The target was a (2Fe-2S)-binding protein from Pseudomonadota, and the sequence shown may be one domain of it. Proteins of this class carry an iron-sulfur cluster and commonly serve in electron transfer.

Target sequence: MSDGGVMNTETFLCRAADVPDGGALKIERAGRPPLAVFNVGGRFFVTDDTCTHGEASLSEGEIDADECVVECPWHSGAFDLATGKPCGAPCTIALKIHAFECRDGALYLLG

The binder was an antibody Fv, a heavy-chain and a light-chain variable domain, with each chain numbered sequentially from its first residue.

Starting heavy-chain and light-chain sequences: VH: EVQLQESGPSLVKPSQTLSLTCSVTGDSITSQWWSWIRKFPGNKLEYMGYINTGGSTFYHPSLKSRISITRDTSKNQYYLQLNSVTTEDTATYYCARSPLKYWGQGTSVTVSS VL: DIVLTQSPATLSVTPGDSVSLSCRASQSTGSPVHWYQQKSHESPRLLIKYTSQSMSGIPSRFSGSGSGTDFTLSINSVETEDFGMYFCQQGYKGLRTFGGGTKLEIK

Every structure and every effect on binding described here was computed by a prediction model; none was measured, and each is best read as a reasonable guess.

The site combined two kinds of surface. One was strongly acidic, with target Asp21, Glu60, Glu62, Asp64, Asp66, Glu67 and Glu71. The other was a set of loops around target His53, Trp74 to Ser76, and Cys87 to Pro90. In the starting model the heavy chain lay mostly over the acidic part, where Arg97 and Lys101 formed salt bridges with target Asp66. The light chain covered the loops and also reached target Glu71 through Tyr50 and Arg96. Changes were tested in small sets, each made on the parent sequence, meaning the best design so far.

## Candidate 1: heavy-chain S98L, light-chain Y50R

Heavy-chain Ser98, in CDR-H3, lay against target Glu62. Light-chain Tyr50, in CDR-L2, hydrogen-bonded to target Glu71 and rested on Ala78 and Cys87. With S98L and Y50R, the hold of the binder on the target was predicted to loosen, and the parent sequence was kept. Leu98 still touched Glu62, while Arg50 formed salt bridges with target Glu67 and Glu71 but lost Cys87. The added charge pairs apparently did not make up for the lost aromatic ring or for a greasy side chain beside an acid.

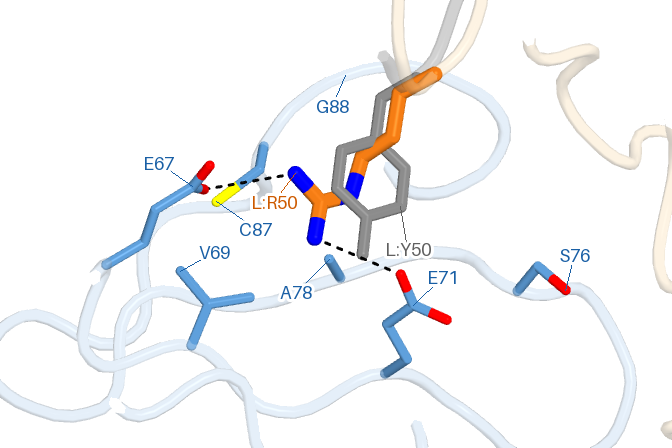
Light-chain Y50R near target Glu67, Glu71, Ala78 and Cys87, with the old side chain in gray, the new one in orange and target residues in blue. Dashes in these pictures mark polar contacts in a single prediction; the text goes by what most predictions agree on, which may be fewer bonds.

## Candidate 2: light-chain T29N, light-chain P32L

Both changes fell in CDR-L1. Thr29 made only slight contact with target His75, and Pro32 sat against target Ser76. For T29N and P32L on the binder, predicted binding was down against the parent sequence, which stayed in place. In the model, the Asn29 backbone hydrogen-bonded to His75, and Leu32 moved to target Pro90. Since contacts were gained overall, they do not explain the result.

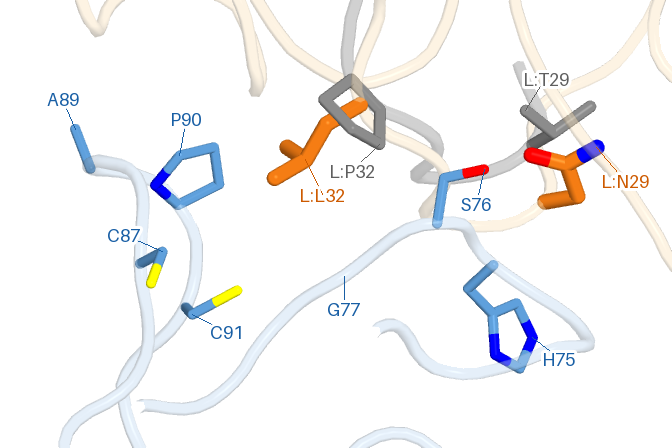
Light-chain T29N and P32L near target His75, Ser76, Ala89 and Pro90.

## Candidate 3: light-chain G91P, light-chain K93R

These CDR-L3 positions faced the target's 74 to 76 stretch. The Gly91 backbone hydrogen-bonded to target Ser76, and Lys93 paired backbone to backbone with Trp74 while also lying against it. The model indicated that G91P and K93R together strengthened the interface with the target, so both were carried into a new parent sequence. Pro91 exchanged the hydrogen bond for direct packing on Ser76, and Arg93 kept both contacts with Trp74. Proline offers a side chain where glycine has none, which may have helped, but the two changes were not separated.

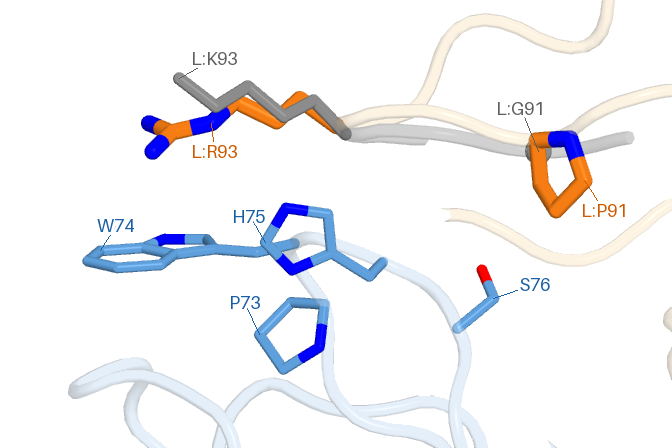
Light-chain G91P and K93R beside target Trp74, His75 and Ser76.

## Candidate 4: heavy-chain P99D, light-chain Y92T

Heavy-chain Pro99, in CDR-H3, lightly touched target Glu62, Asp64 and Glu71. Light-chain Tyr92, in CDR-L3, stacked its bulk against target His75. With P99D and Y92T, the hold of the binder on the target was predicted to loosen greatly, and neither change was kept. The Asp99 backbone hydrogen-bonded to Glu62, but its acidic side chain came close to Asp64, and Thr92 made only faint contact with Trp74. Repulsion between like charges and the loss of an aromatic ring are both plausible causes.

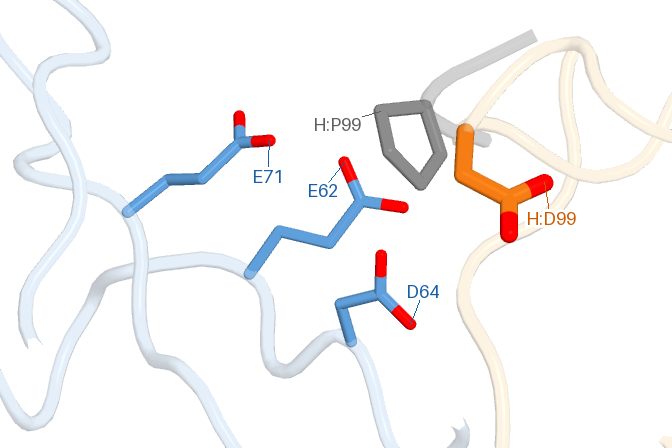
Heavy-chain P99D among target Glu62, Asp64 and Glu71.

## Candidate 5: light-chain P32I, light-chain Y92D

Light-chain Pro32 now rested on target Ala89, and Tyr92 still covered target His75. For P32I and Y92D on the binder, predicted binding was far down against the parent sequence, which was retained. Ile32 shifted to target Ser76, Asp92 made slight contact with Trp74 and His75, and Pro91 lost its packing on Ser76. A likely factor was the exchange of a large aromatic side chain for a small charged one at position 92, though P32I could have contributed.

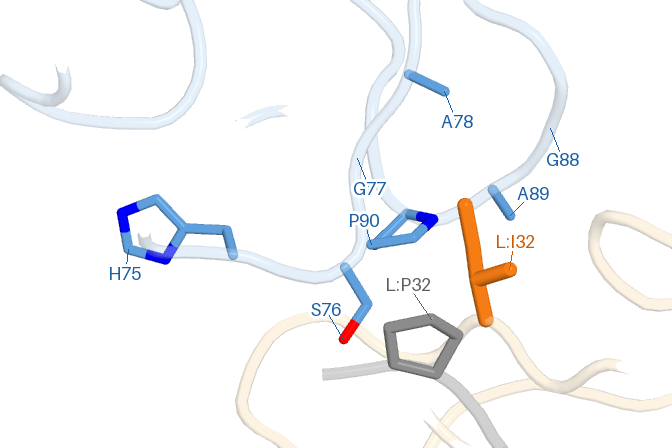
Light-chain P32I near target Ser76, Ala89 and Pro90.

## Candidate 6: light-chain P32A, light-chain P91M

Pro32 lay on target Ala89, and Pro91 lay on target Ser76. The model indicated that P32A and P91M weakened the interface with the target, and the parent sequence went forward unaltered. Met91 reached target Glu71 and Pro73, and its backbone hydrogen-bonded to Ser76. Ala32, in contrast, only grazed Ser76 and Ala89. The smaller side chain at position 32 may have cost more than methionine gained, but the pair does not settle this.

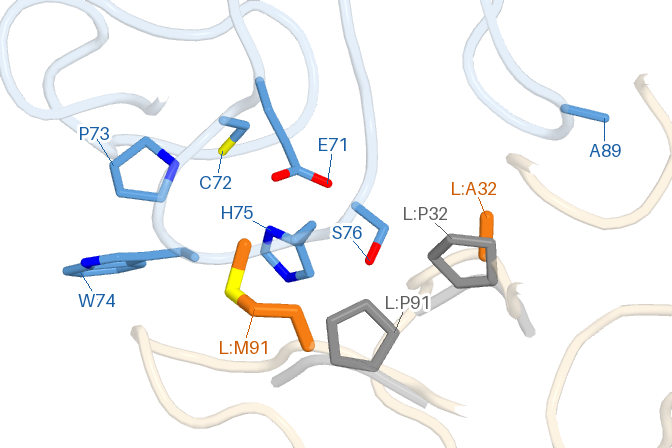
Light-chain P32A and P91M near target Glu71, Pro73, Ser76 and Ala89.

## Candidate 7: light-chain P32L, light-chain Y92F

The same two contacts were at stake as in candidate 5: Pro32 on target Ala89 and Tyr92 on target His75. With P32L and Y92F, the hold of the binder on the target was predicted to loosen greatly, and the changes were dropped. The model could not place either new side chain reliably, so no contacts can be compared. Phenylalanine keeps the aromatic ring and loses only the hydroxyl, so loss of the ring cannot be the explanation here.

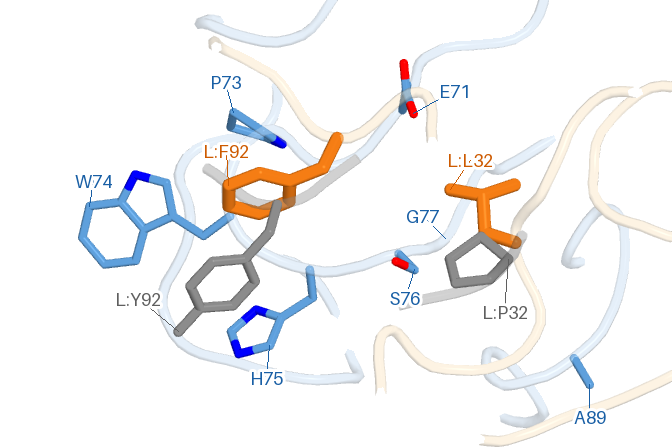
Light-chain P32L and Y92F near target Trp74, His75, Ser76 and Ala89.

## Candidate 8: light-chain P32A, light-chain Y50Q

Pro32 again covered target Ala89. Tyr50 hydrogen-bonded to target Glu71 and packed on Glu71, Ala78 and Gly88. For P32A and Y50Q on the binder, predicted binding was far down against the parent sequence, which remained the base for later changes. Neither replacement settled into a reliable position in the model. Both are smaller than the residues they replaced, and glutamine lacks an aromatic ring, so lost surface contact is a reasonable inference.

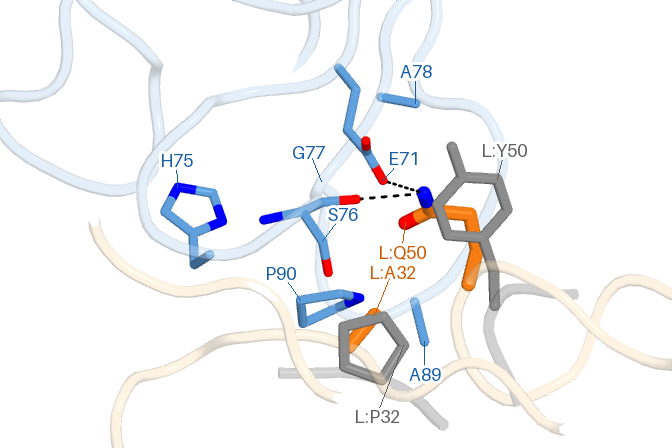
Light-chain P32A and Y50Q near target Glu71, Ser76, Ala78 and Ala89.

## Candidate 9: heavy-chain P99L, light-chain Y50L

Heavy-chain Pro99 made light contact with target Glu62, Asp64 and Glu71, and light-chain Tyr50 held Glu71 by a hydrogen bond. The model indicated that P99L and Y50L weakened the interface with the target severely, and neither was adopted. Leu99 packed more fully on the same three acids, and its backbone hydrogen-bonded to Glu62. Leu50, however, touched only Cys87, and Tyr92 left His75. Leucine cannot hydrogen-bond through its side chain, so the lost link to Glu71 may have mattered.

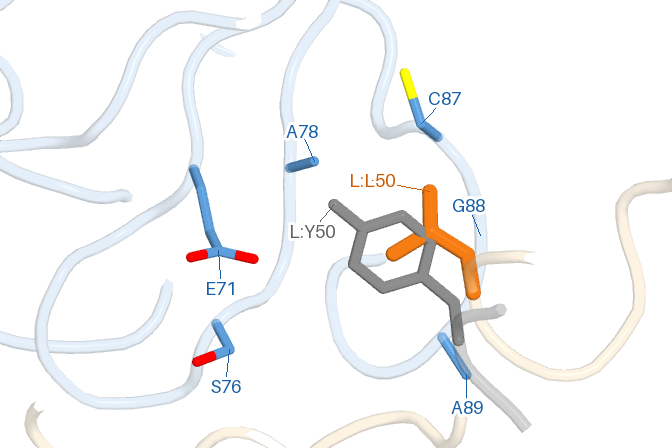
Light-chain Y50L near target Glu71, Ala78, Cys87 and Gly88.

## Candidate 10: heavy-chain Q32Y, heavy-chain K101N

Gln32, in CDR-H1, made slight contact with target Ile63 and Ala65. Lys101, in CDR-H3, formed a salt bridge with target Asp66. With Q32Y and K101N, the hold of the binder on the target was predicted to loosen greatly, and the parent sequence stood. Tyr32 gained a hydrogen bond to Asp21 and packed on Gly22 and Ala65, whereas Asn101 barely reached Asp64 and Asp66. Asn101 carries no positive charge to pair with these acids, a probable part of the loss. Heavy-chain Thr53 also came away from Gly22.

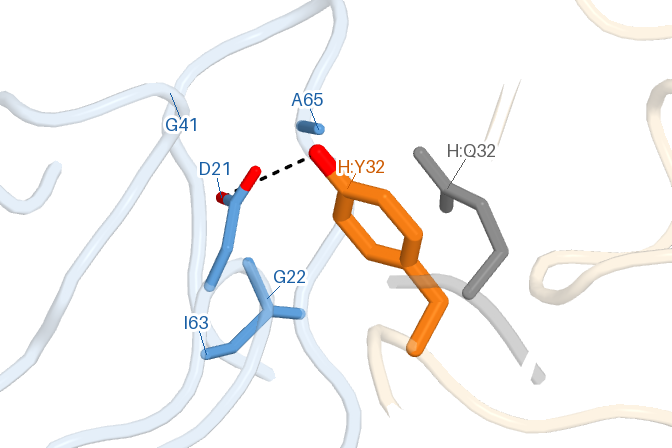
Heavy-chain Q32Y near target Asp21, Gly22, Ile63 and Ala65.

## Candidate 11: heavy-chain R97D, light-chain Y50F

Heavy-chain Arg97, in CDR-H3, formed a salt bridge with target Asp66. Light-chain Tyr50 hydrogen-bonded to target Glu71. For R97D and Y50F on the binder, predicted binding was far down against the parent sequence, and both changes were set aside. No reliable placement emerged for either new side chain. Chemistry still suggests a cause: R97D put a negative charge where a positive one had met an acid, and phenylalanine lacks the hydroxyl needed for tyrosine's hydrogen bond.

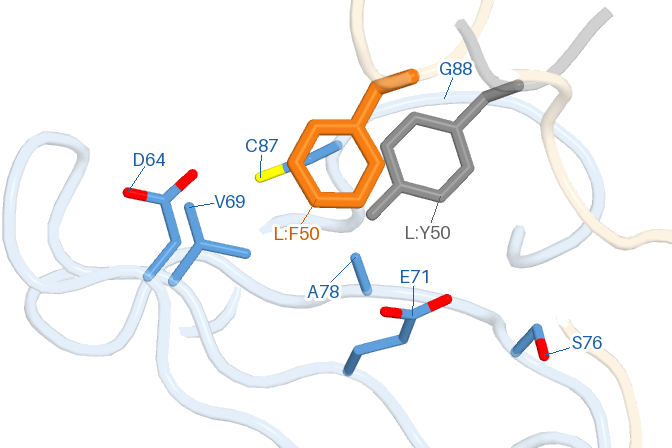
Light-chain Y50F near target Glu71, Ala78, Cys87 and Gly88.

## Candidate 12: heavy-chain Q32H, light-chain G30D

Heavy-chain Gln32 only brushed target Ile63 and Ala65, and light-chain Gly30, in CDR-L1, only brushed target His75 and Pro90. The model indicated that Q32H and G30D together strengthened the interface with the target, and the pair entered the parent sequence. His32 remained a marginal contact at Ala65, while Asp30 packed on target His53. Heavy-chain Ser31 also gained a hydrogen bond to Asp21. The new side chain at position 30 may have helped by filling space glycine left empty, but credit cannot be divided.

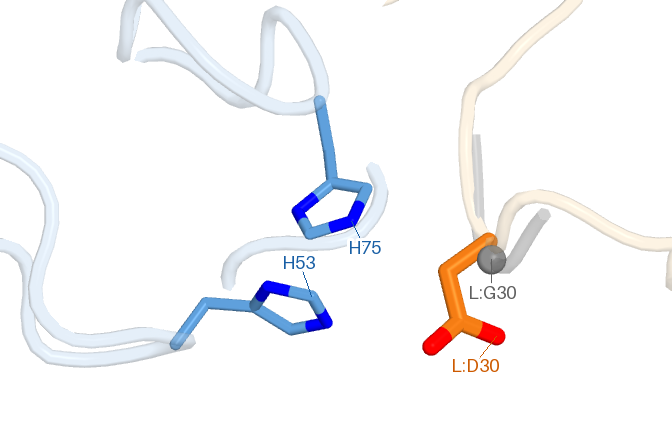
Light-chain G30D near target His53 and His75.

## Candidate 13: heavy-chain S98N, heavy-chain P99R

Both changes were in CDR-H3. Ser98 hydrogen-bonded to target Glu62 and packed on it, and Pro99 lay against target Asp64. With S98N and P99R, the hold of the binder on the target was predicted to tighten, giving a new parent sequence. Asn98 kept both contacts with Glu62. Arg99 packed on Glu62 and Asp64 and formed salt bridges with Asp64 and Glu71. Light-chain Lys49 and Arg96 also gained salt bridges, with Glu67 and Glu71 respectively. A positive charge among acids is the likeliest reason, although S98N was not tested alone.

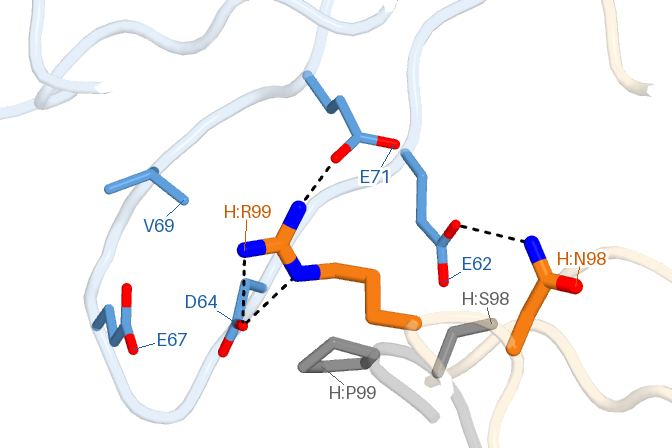
Heavy-chain S98N and P99R among target Glu62, Asp64, Glu67 and Glu71.

## Candidate 14: heavy-chain T53E, light-chain P91R

Heavy-chain Thr53, in CDR-H2, packed on target Gly22, and light-chain Pro91 packed on target Ser76. For T53E and P91R on the binder, predicted binding was down against the parent sequence, which was left as it was. Glu53 touched Gly22 and Gly23. Arg91 formed salt bridges with Glu62 and Glu71, but light-chain Arg96 lost its own bridge to Glu71. The two arginines may have competed for the same acid, leaving little net gain.

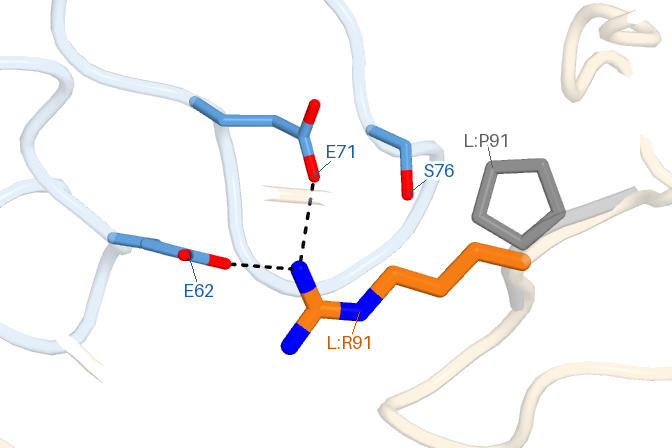
Light-chain P91R near target Glu62, Glu71 and Ser76.

## Candidate 15: heavy-chain R97N, heavy-chain Y102H

In CDR-H3, Arg97 formed a salt bridge with target Asp66, and Tyr102 hydrogen-bonded to the same residue. The model indicated that R97N and Y102H left the interface with the target about as strong as before, so the parent sequence was not replaced. Asn97 had no steady contact, and His102 was only marginally in touch with Asp66. Lys101 gained salt bridges with Asp64 and Asp66, and Arg99 gained one with Glu62. These neighboring positive charges may have offset the loss.

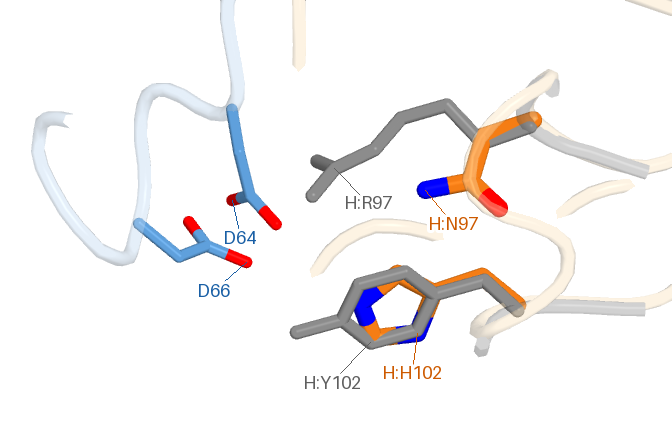
Heavy-chain R97N and Y102H near target Asp64 and Asp66.

## Candidate 16: light-chain Q53H, light-chain P91E

Gln53, in CDR-L2, hydrogen-bonded through its side chain to the backbone of target Cys87, and Pro91 packed on target Ser76. With Q53H and P91E, the hold of the binder on the target was predicted to loosen greatly, and neither change was retained. His53 found no steady partner. Glu91 hydrogen-bonded to Ser76 but stood close to target Glu71, where repulsion between like charges probably hurt.

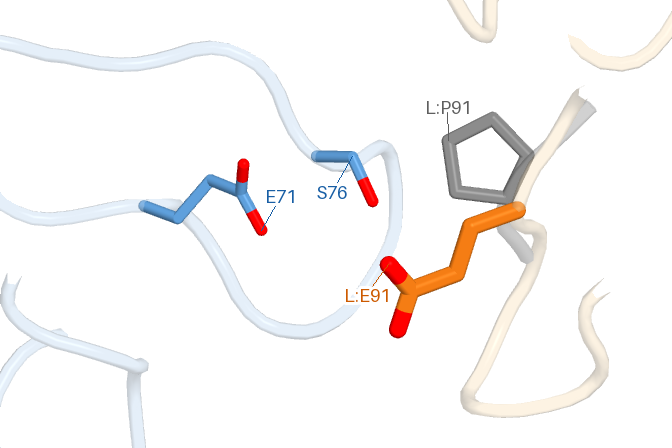
Light-chain P91E near target Glu71 and Ser76.

## Candidate 17: heavy-chain R99E, light-chain S31T

Heavy-chain Arg99 bridged target Asp64 and Glu71, and light-chain Ser31, in CDR-L1, lightly met target Trp74 and His75. For R99E and S31T on the binder, predicted binding was down against the parent sequence, which was kept. The Glu99 backbone hydrogen-bonded to Glu62, but its side chain brought a like charge near that acid. Thr31 packed on His75. Reversing the charge at position 99 is the more obvious explanation, though the changes came together.

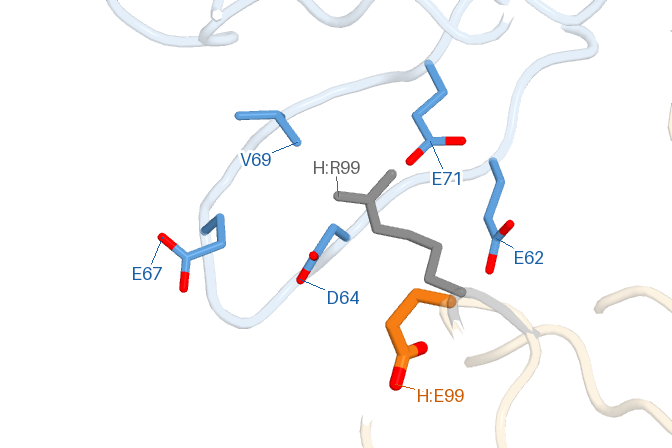
Heavy-chain R99E among target Glu62, Asp64, Glu67 and Glu71.

## Final design

The best design was the parent sequence formed at candidate 13. It carried heavy-chain Q32H, S98N and P99R with light-chain G30D, G91P and K93R, and it was predicted to bind far better than the starting design.

Final heavy-chain and light-chain sequences: VH: EVQLQESGPSLVKPSQTLSLTCSVTGDSITSHWWSWIRKFPGNKLEYMGYINTGGSTFYHPSLKSRISITRDTSKNQYYLQLNSVTTEDTATYYCARNRLKYWGQGTSVTVSS VL: DIVLTQSPATLSVTPGDSVSLSCRASQSTDSPVHWYQQKSHESPRLLIKYTSQSMSGIPSRFSGSGSGTDFTLSINSVETEDFGMYFCQQPYRGLRTFGGGTKLEIK

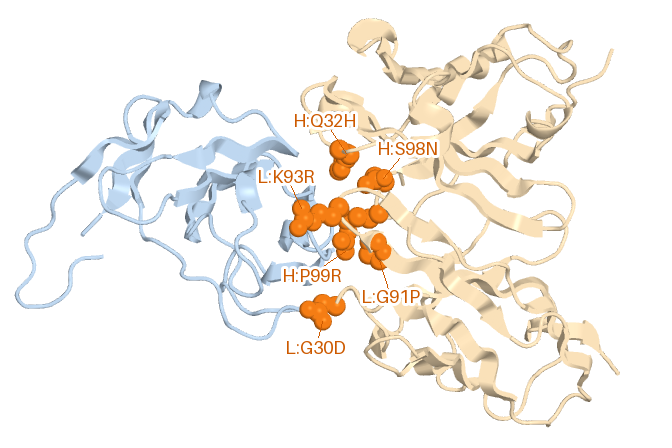
The whole final complex, with the target in pale blue, the binder in pale orange and the side chains that differ from the start as orange spheres.

## What this target wants from a binder

The predictions favored positive charge facing the acidic surface. Heavy-chain position 99 gave the clearest case: arginine appeared in an improved pair, while aspartate, leucine and glutamate all appeared in weaker ones. Lysine at heavy-chain 101 also looked worth keeping. Heavy-chain 97 was more forgiving, since asparagine was tolerated alongside Y102H, but aspartate came with a large loss. At heavy-chain 98, a small polar residue beside target Glu62 looked safer than leucine.

Light-chain Tyr50 should stay. Arginine, glutamine, leucine and phenylalanine all accompanied losses, which suggests that both the ring and the hydrogen bond to target Glu71 matter. Tyr92, over target His75, also looked best unchanged, as threonine, aspartate and even phenylalanine came with large losses. Proline was favored at light-chain 32, where leucine, isoleucine and alanine never accompanied a gain, and at light-chain 91, where methionine, arginine and glutamate did no better. Aspartate at light-chain 30, near target His53, belonged to a favorable pair.

The main thing to avoid was an added acid facing target Glu62, Asp64, Asp66 or Glu71. More contacts alone were not a reliable guide either, since several weaker candidates gained them. Because every candidate combined two changes, these lessons about single positions remain inferences.